Scientist: The target is a WbqC-like protein from Capnocytophaga, possibly one domain of it: MVEQVLLHPTYFPSIAQFHLMLNKPCVLEVSDNYQKQTLRNRTYIYGANGKQSLNLPIKHVGGDTGRQLFKDVKVENNFLWQRLHWKSLETAYRTSPYFEYYEDDLVRIFEKQYTYLLDVNIDTIETVLACLLVHINFDKTKTYEAEPQGVKDYRFLSSAKKKYPVTIPSYHQIFSDKYGFIPNLSILDLLFHEGPNTQEFLTKVKV

The starting binder is a nanobody, numbered sequentially rather than by an antibody scheme: QVQLQESGGGLVQAGGSLRLSCAASGNIGGINQMGWYRQAPGKEREFVAAITKDGVTDYADSVKGRFTISRDNAKNTVYLQMNSLKPEDTAVYYCASIDDGYWGQGTQVTVSS

Structure prediction before any mutation:
């Protein structure tokens, strides 16, 4: 019996996070505070100038010291982030083997109106699962526990700044001649290069 | 955390040109998406142009062909070259760090007929 894992629902999750979401029973942490410098509102792609972040702008509260629950965070739609993110994905991946194959499914994220960051993140996860022809009902936390019992805590994977040991097998990336292989980007990088083989590839990831 | 400093605004006659600059400083690690927005008196703030670190650009329809956004990644500075200016381009122009949702203080552009 595989122990449940506890993860944050993040914006187009990293390959390491998506490996766990697909291959382990998973509970989504939705009851904690929003934290800056995390993958909650950012993901990384491989652009022509190397590793590039896509950051979802959010509404700030309470100045420098304001705190808000992750589930209460609102997106800042006054910045046209959906147009710019989609254009960045097209530019980075249009010549990849599978961008056009998944384009119509993914573009809907960038045409839908959102209020809450959490809703965007859940939609990105479900859309990628649908691209893989997989359906998973995720349990979600109802209360925050700093040291949760009975689950394996992988919430640290949402950190944008901290390094952690993961093993991502190499695969072709269209800009790797210039900047080499970049591991553990957004699941989108893997999806656009490996397409239908993505699920099998994820079985070889070690976290 | 991010500070945005605009410059280059002013008064110009219709048909003229201006170049706006926006320098970003502070905790700017990983800033990718920068842009320009504008607000005319009595109107909502509207999108003008955006650019990514990778050089992907986007423009509002009202400025396509007349305005050009560019950036110098080494200096973390974004530029807006505004040509063929019209009185309806009169506004306060704001630099934005789209990634973090921050605005600069704005610079006035006034186009006289």
């Amino acid at each position: 019996m595989v122990e449940q894992v506890l993860l944050h629902p993040t914006y187009f999750p990293s390959i390491a996070q998506f490996h766990l979401m697909l291959n382990k029973p998973c509970v989504l942490e939705v009851s904690d505070n929003y934290q800056k410098q995390t993958l909650r509102n950012r993901t990384y792609i491989y652009g022509a100038n190397g590793k590039q972040s896509l950051n979802l702008p959010i509404k700030h509260v309470g100045g420098d010291t304001g705190r808000q629950l992750f589930k209460d965070v609102k997106v800042e739609n006054n910045f046209l982030w959906q147009r710019l993110h989609w254009k960045s994905l097209e530019t980075a991946y249009r010549t990849s083997p599978y961008f056009e194959y998944y384009e119509d499914d993914l573009v809907r994220i960038f045409e839908k109106q959102y209020t809450y960051l959490l809703d965007v993140n859940i939609d990105t996860i479900e859309t990628v699962l649908a691209c893989l022809l997989v359906h998973i009902n995720f349990d979600k936390t109802k209360t925050y526990e700093a040291e949760p019992q009975g689950v394996k805590d992988y919430r640290f994977l949402s950190s944008a700044k901290k390094k952690y040991p993961v093993t991502i097998p190499s695969y072709h990336q269209i800009f790797s001649d210039k900047y080499g292989f970049i591991p553990n980007l957004s699941i989108l990088d893997l999806l656009f290069h490996e397409g239908p083989n993505t699920q099998e590839f994820l079985t070889k990831v070690k976290v | 955390q991010v500070q945005l400093q605009e410059s280059g605004g002013g008064l110009v006659q219709a048909g003229g040109s201006l170049r706006l600059s926006c320098a970003a400083s502070g905790n700017i690690g990983g800033i990718n998406q920068m842009g320009w927005y504008r607000q005319a008196p009595g109107k909502e703030r509207e999108f003008v142009a955006a650019i990514t670190k990778d050089g992907v650009t986007d423009y509002a329809d009202s400025v396509k062909g007349r305005f050009t956004i560019s950036r110098d990644n080494a200096k973390n500075t974004v530029y807006l070259q505004m040509n063929s200016l019209k009185p309806e381009d009169t506004a306060v122009y704001y630099c934005a760090s789209i990634d973090d949702g921050y605005w600069g203080q704005g610079t006035q552009v006034t186009v006289s007929s």

Where does it sit?

Colleague: Across the target's strand from Lys51 to Asn55, the helix from Trp81 to Thr91, and nearby loops carrying Asn49, Phe79 and Leu80. Every structure and binding outcome here is computed, not measured. Each mutant is compared with the reference, the best design so far.

Scientist: What does I98L do? Ile98 in the binder's CDR3 rests against target Phe79.

Colleague: The prediction is essentially unchanged. Leucine, similarly sized and hydrophobic, makes the same contact. Ile98 stays.

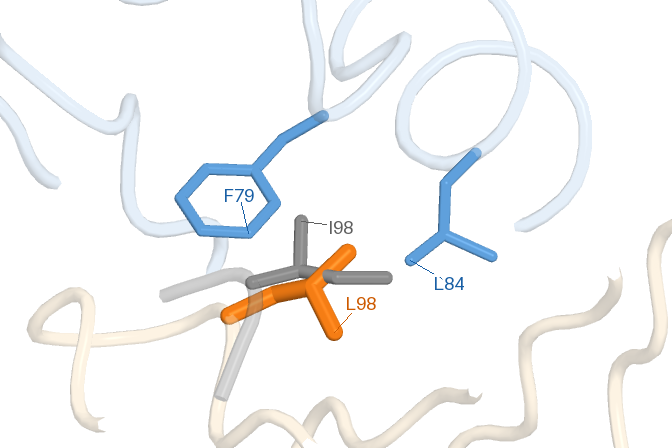
I98L near target Phe79 and Leu84, with the old side chain gray, the new one orange and target residues blue. The close-ups each come from a single predicted structure, whose polar contacts are dashed; the discussion ignores those that don't recur across predictions.

Scientist: And G101V? That CDR3 glycine only grazes target Pro57, His60 and Phe79.

Colleague: A large predicted gain, making this the reference. Valine packs against all three, probably filling space that glycine leaves empty. Binder Asp54 also gains a hydrogen bond to target Gln52.

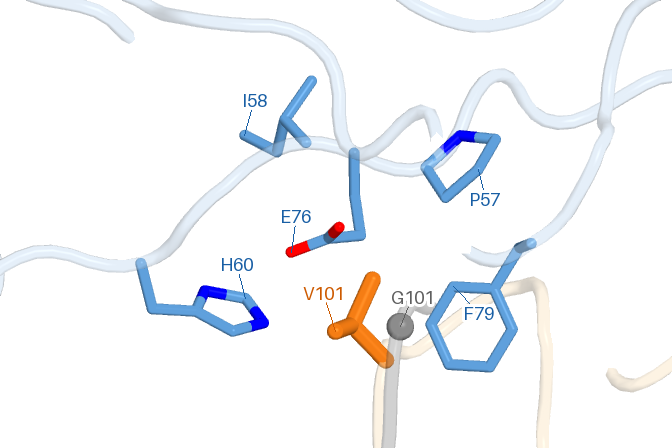
G101V beside target Pro57, His60 and Phe79.

Scientist: What about D54N with Y102K? Asp54 in CDR2 hydrogen-bonds to target Asn49, Gln52 and the Ala48 backbone, while CDR3's Tyr102 has no stable contact.

Colleague: The pair comes out ahead in the prediction, and both are carried forward. Asn54 hydrogen-bonds to target Asn49 and the Gly50 backbone, and Lys102 forms a salt bridge with target Asp64, though binder Asp58 loses its bridge to target Lys87. Either mutation could be responsible.

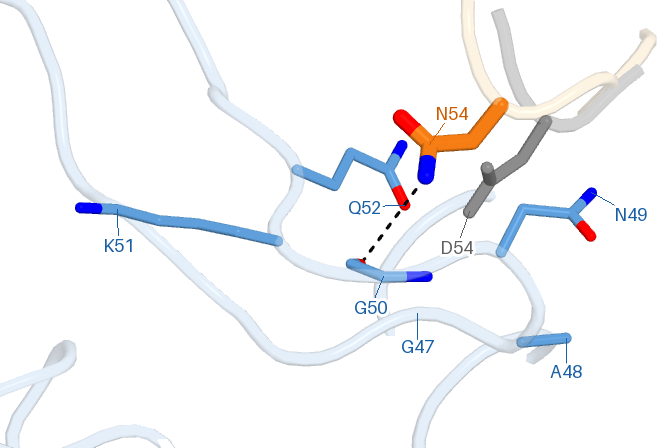
D54N beside target Ala48, Asn49, Gly50 and Gln52.

Scientist: Asp58 in CDR2 still has a salt bridge with target Arg83. How does D58N fare?

Colleague: It is strongly disfavored by the calculation, with no reliable placement of the binder. Asparagine keeps the shape but removes the charge, so the salt bridge probably matters. Asp58 stays.

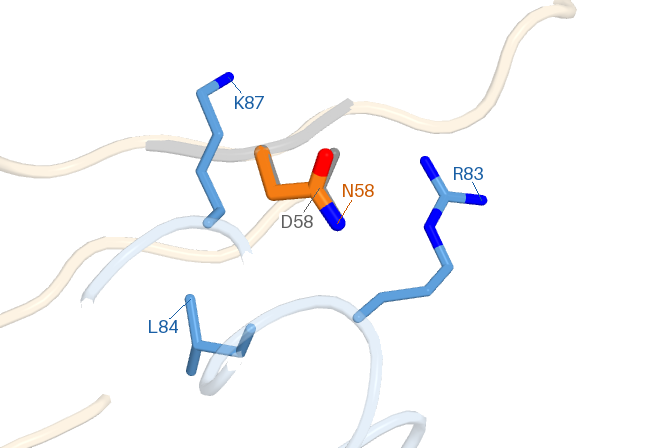
D58N laid onto the earlier pose, near target Arg83 and Lys87.

Scientist: Take A50F with D99N. Ala50 in CDR2 touches target Leu84, and Asp99 in CDR3 hydrogen-bonds to target Asn55.

Colleague: That mutant ranks lower and is dropped. Phe50 reaches target Arg83, Leu84 and Lys87, but binder Thr52 loses Leu84, and Asn99 touches Asn55 without the hydrogen bond. Crowding or the lost bond could explain it.

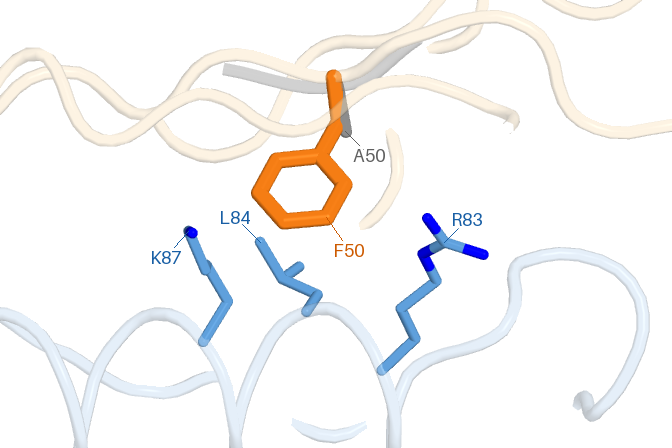
A50F against target Arg83, Leu84 and Lys87.

Scientist: And Q33F? Gln33 in CDR1 touches target Leu84 and hydrogen-bonds to His85 and the Asn55 backbone.

Colleague: A large predicted loss, so Gln33 remains. The ring packs against target Leu54, Leu84 and His85 but cannot make those hydrogen bonds, which seem to link the binder to both strand and helix.

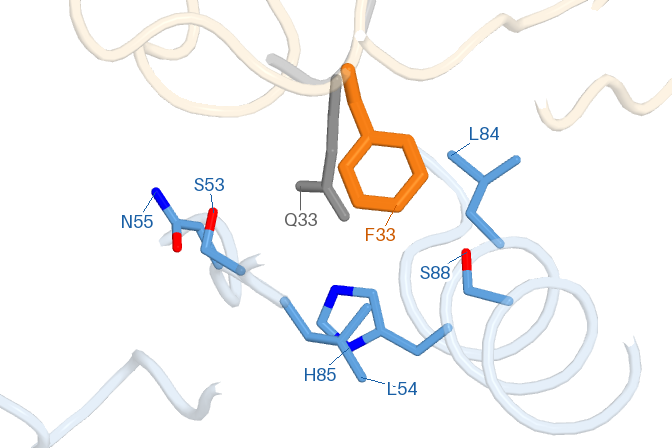
Q33F among target Leu54, Asn55, Leu84 and His85.

Scientist: What happens with I98Y? Binder Ile98 now contacts target Pro57 and Phe79.

Colleague: It ranks higher and becomes the reference. Tyrosine lies against target Phe79, Leu80, Trp81 and Leu84. Its ring likely covers this hydrophobic patch more fully than isoleucine or leucine can.

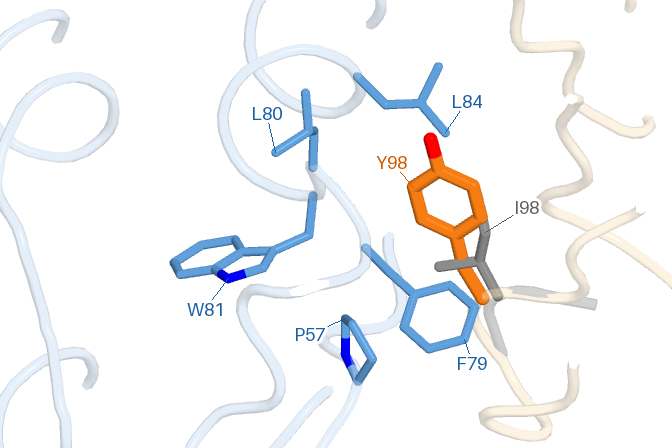
I98Y beside target Phe79, Leu80, Trp81 and Leu84.

Scientist: What about D58S? Binder Asp58 lies against target Arg83 and Lys87, with a salt bridge to the arginine.

Colleague: The mutant falls far behind in the prediction and is discarded. Ser58 merely brushes target Asn78, and binder Asn32 and Gln33 lose their hydrogen bonds to the strand's backbone. Without the charge, the binder appears to shift.

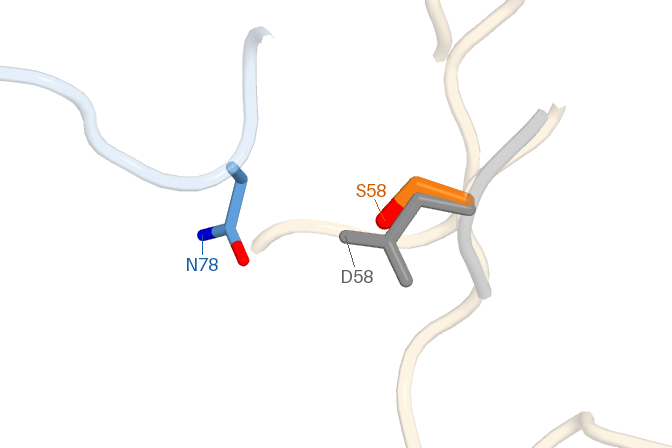
D58S near target Asn78, with the old binder laid onto the new pose.

Scientist: And Y59P? Tyr59 in CDR2 hydrogen-bonds to target Arg83 through its own backbone.

Colleague: The ranking holds about level, and Tyr59 stays. The bond survives, presumably through the carbonyl oxygen, since proline has no backbone hydrogen to donate.

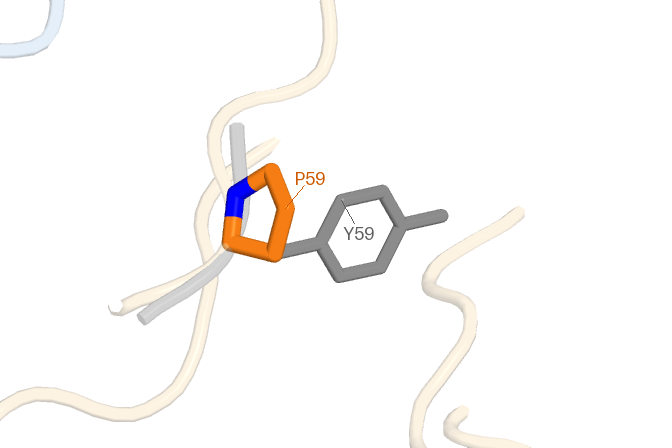
Y59P, with no target residue close enough to draw.

Scientist: Thr57 in CDR2 hardly reaches target Lys87. What does T57Y do?

Colleague: The calculation shows no real preference, so threonine is kept. Tyrosine makes equally little contact, suggesting that added bulk here finds nothing to pack against.

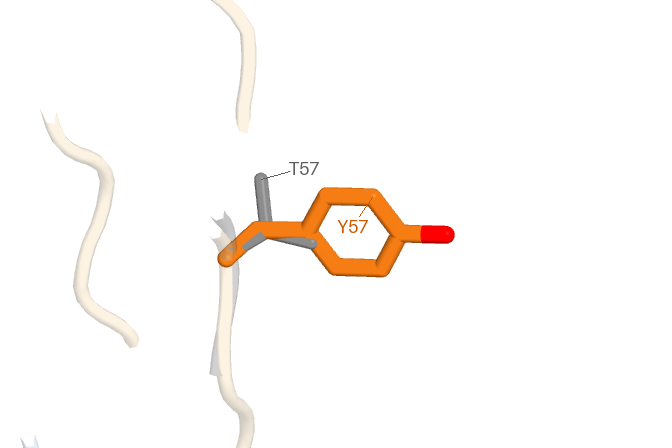
T57Y, with no target residue near enough to show.

Scientist: How about Y59Q, at the binder residue whose backbone meets target Arg83?

Colleague: It ranks about the same, leaving the reference alone. Glutamine keeps that bond, which apparently needs no aromatic ring.

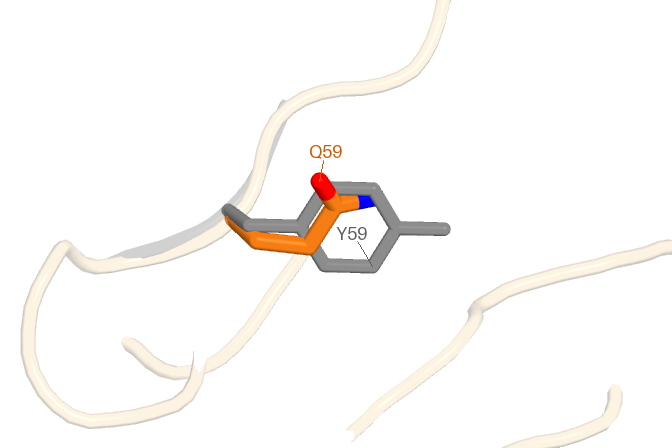
Y59Q, with no target residue within drawing range.

Scientist: Consider V56P with Y98K. Val56 in CDR2 rests on target Lys87, Ser88 and Thr91, while binder Tyr98 covers the hydrophobic patch.

Colleague: Together they are heavily disfavored by the calculation, and no dependable pose emerges. Proline may distort CDR2, or lysine may put a charge against nonpolar surface. The effects can't be separated, and neither mutation is kept.

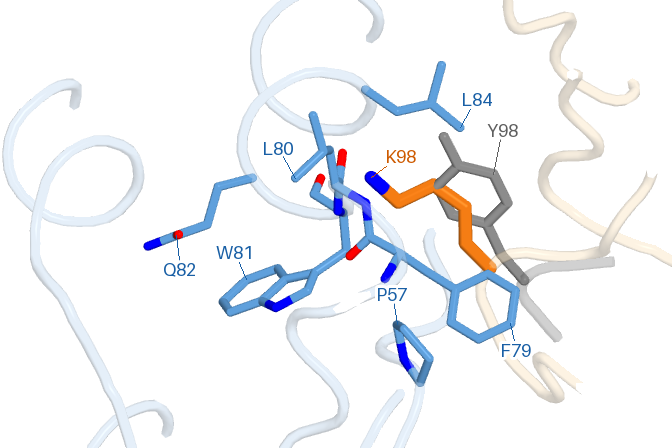
Y98K laid onto the earlier pose, near target Phe79, Leu80, Trp81 and Leu84.

Scientist: And V101A? Binder Val101 currently touches target Pro57, Glu76 and Phe79.

Colleague: The prediction barely moves, and valine stays. Alanine loses Pro57 but keeps the other two. With Tyr98 present, at least, a methyl group seems sufficient.

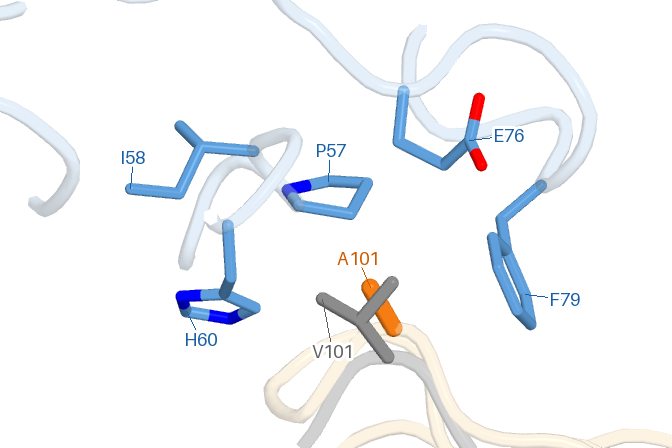
V101A near target Pro57, Glu76 and Phe79.

Scientist: What of Y59S, a small side chain where the binder's backbone bonds to target Arg83?

Colleague: Neither a predicted gain nor a loss, so it isn't adopted. Serine preserves the bond, suggesting that size matters little here.

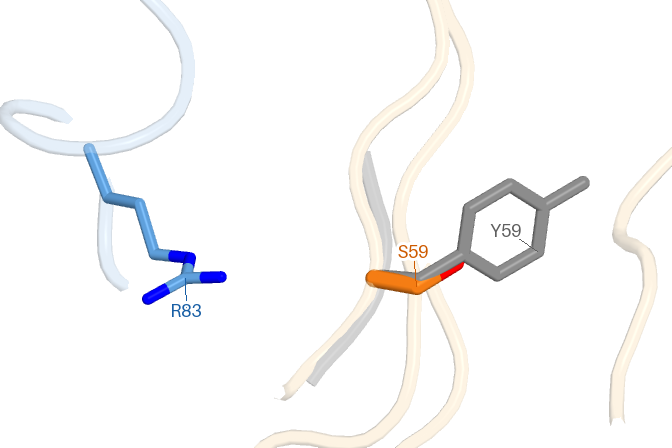
Y59S near target Arg83.

Scientist: How does T52S with Y98E fare? Thr52 in CDR2 touches target Leu84, which binder Tyr98 also covers, along with Phe79, Leu80 and Trp81.

Colleague: It ranks far lower, and both are dropped. Ser52 only skims target Gln52. Glu98 hydrogen-bonds to target Asn55 and keeps Phe79 but leaves the rest of the patch. Lost hydrophobic packing is a plausible cause, and either mutation could contribute.

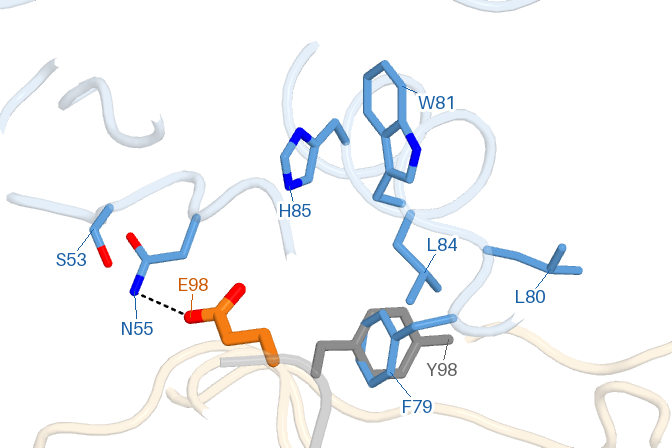
Y98E near target Asn55, Phe79, Leu80, Trp81 and Leu84.

Scientist: And D99Y alone? Binder Asp99 touches and hydrogen-bonds to target Asn55.

Colleague: It comes out far behind in the prediction, so aspartate stays. Tyrosine still touches Asn55 but hydrogen-bonds to target Arg42 instead, and binder Asn32 loses its bond to the target's Ser53 backbone. Asn99 also lacks the Asn55 bond, so that bond or the negative charge may matter.

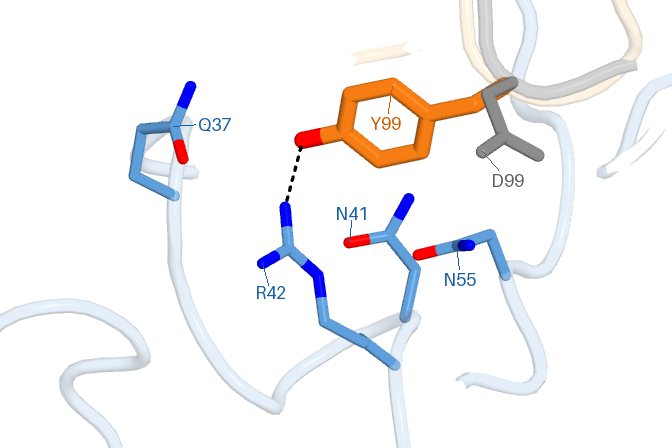
D99Y beside target Arg42 and Asn55.

Scientist: What does Y59R do, adding a positive charge where the binder's backbone meets target Arg83?

Colleague: It ranks level with the reference, which stands. The backbone bond persists, and the side chain probably points away from the target.

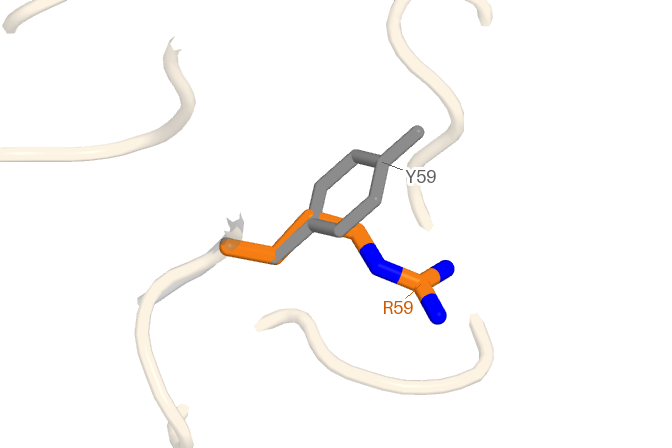
Y59R, with no target residue close enough to appear.

Scientist: What about D58N now that Tyr98 is present? Binder Asp58 contacts target Lys87 and pairs with Arg83.

Colleague: A large predicted loss, again without a trustworthy pose, so Asp58 remains. The broader hydrophobic contact apparently cannot make up for the missing charge.

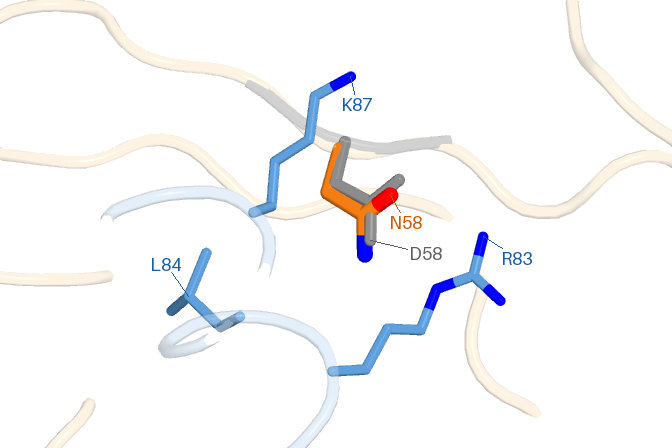
D58N placed on the earlier pose, beside target Arg83 and Lys87.

Scientist: Which design is best overall?

Colleague: The one carrying D54N, I98Y, G101V and Y102K: QVQLQESGGGLVQAGGSLRLSCAASGNIGGINQMGWYRQAPGKEREFVAAITKNGVTDYADSVKGRFTISRDNAKNTVYLQMNSLKPEDTAVYYCASYDDVKWGQGTQVTVSS

It ranks far higher than the start, with a confidently predicted interface. In this model, target Asp64 hydrogen-bonds to binder Gln1 and the Lys102 salt bridge is absent, so that bridge's value is uncertain.

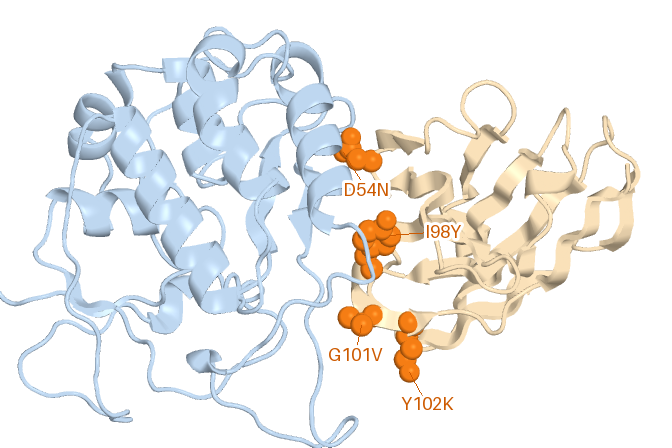
The final complex, with the target pale blue, the binder pale orange and the changed side chains as orange spheres.

Scientist: So what does this target want from a binder?

Colleague: The predictions favor hydrophobic cover for the target's Phe79, Leu80, Trp81 and Leu84: tyrosine at binder position 98, a small nonpolar side chain rather than glycine at 101, and framework Tyr37, Phe47 and Trp103 alongside. Around that, they favor binder Asp58 paired with target Arg83, and binder Gln33 and Asp99 hydrogen-bonding to target Asn55, with Gln33 also reaching His85. Binder Asn54 and Lys102 are favored as a pair, while position 59 tolerates varied side chains and 57 accepts tyrosine.

They argue against neutralizing binder Asp58 or putting aromatic rings at 33 or 99. Charges at 98, phenylalanine at 50, serine at 52 and proline at 56 also look risky, though each appears only alongside another mutation.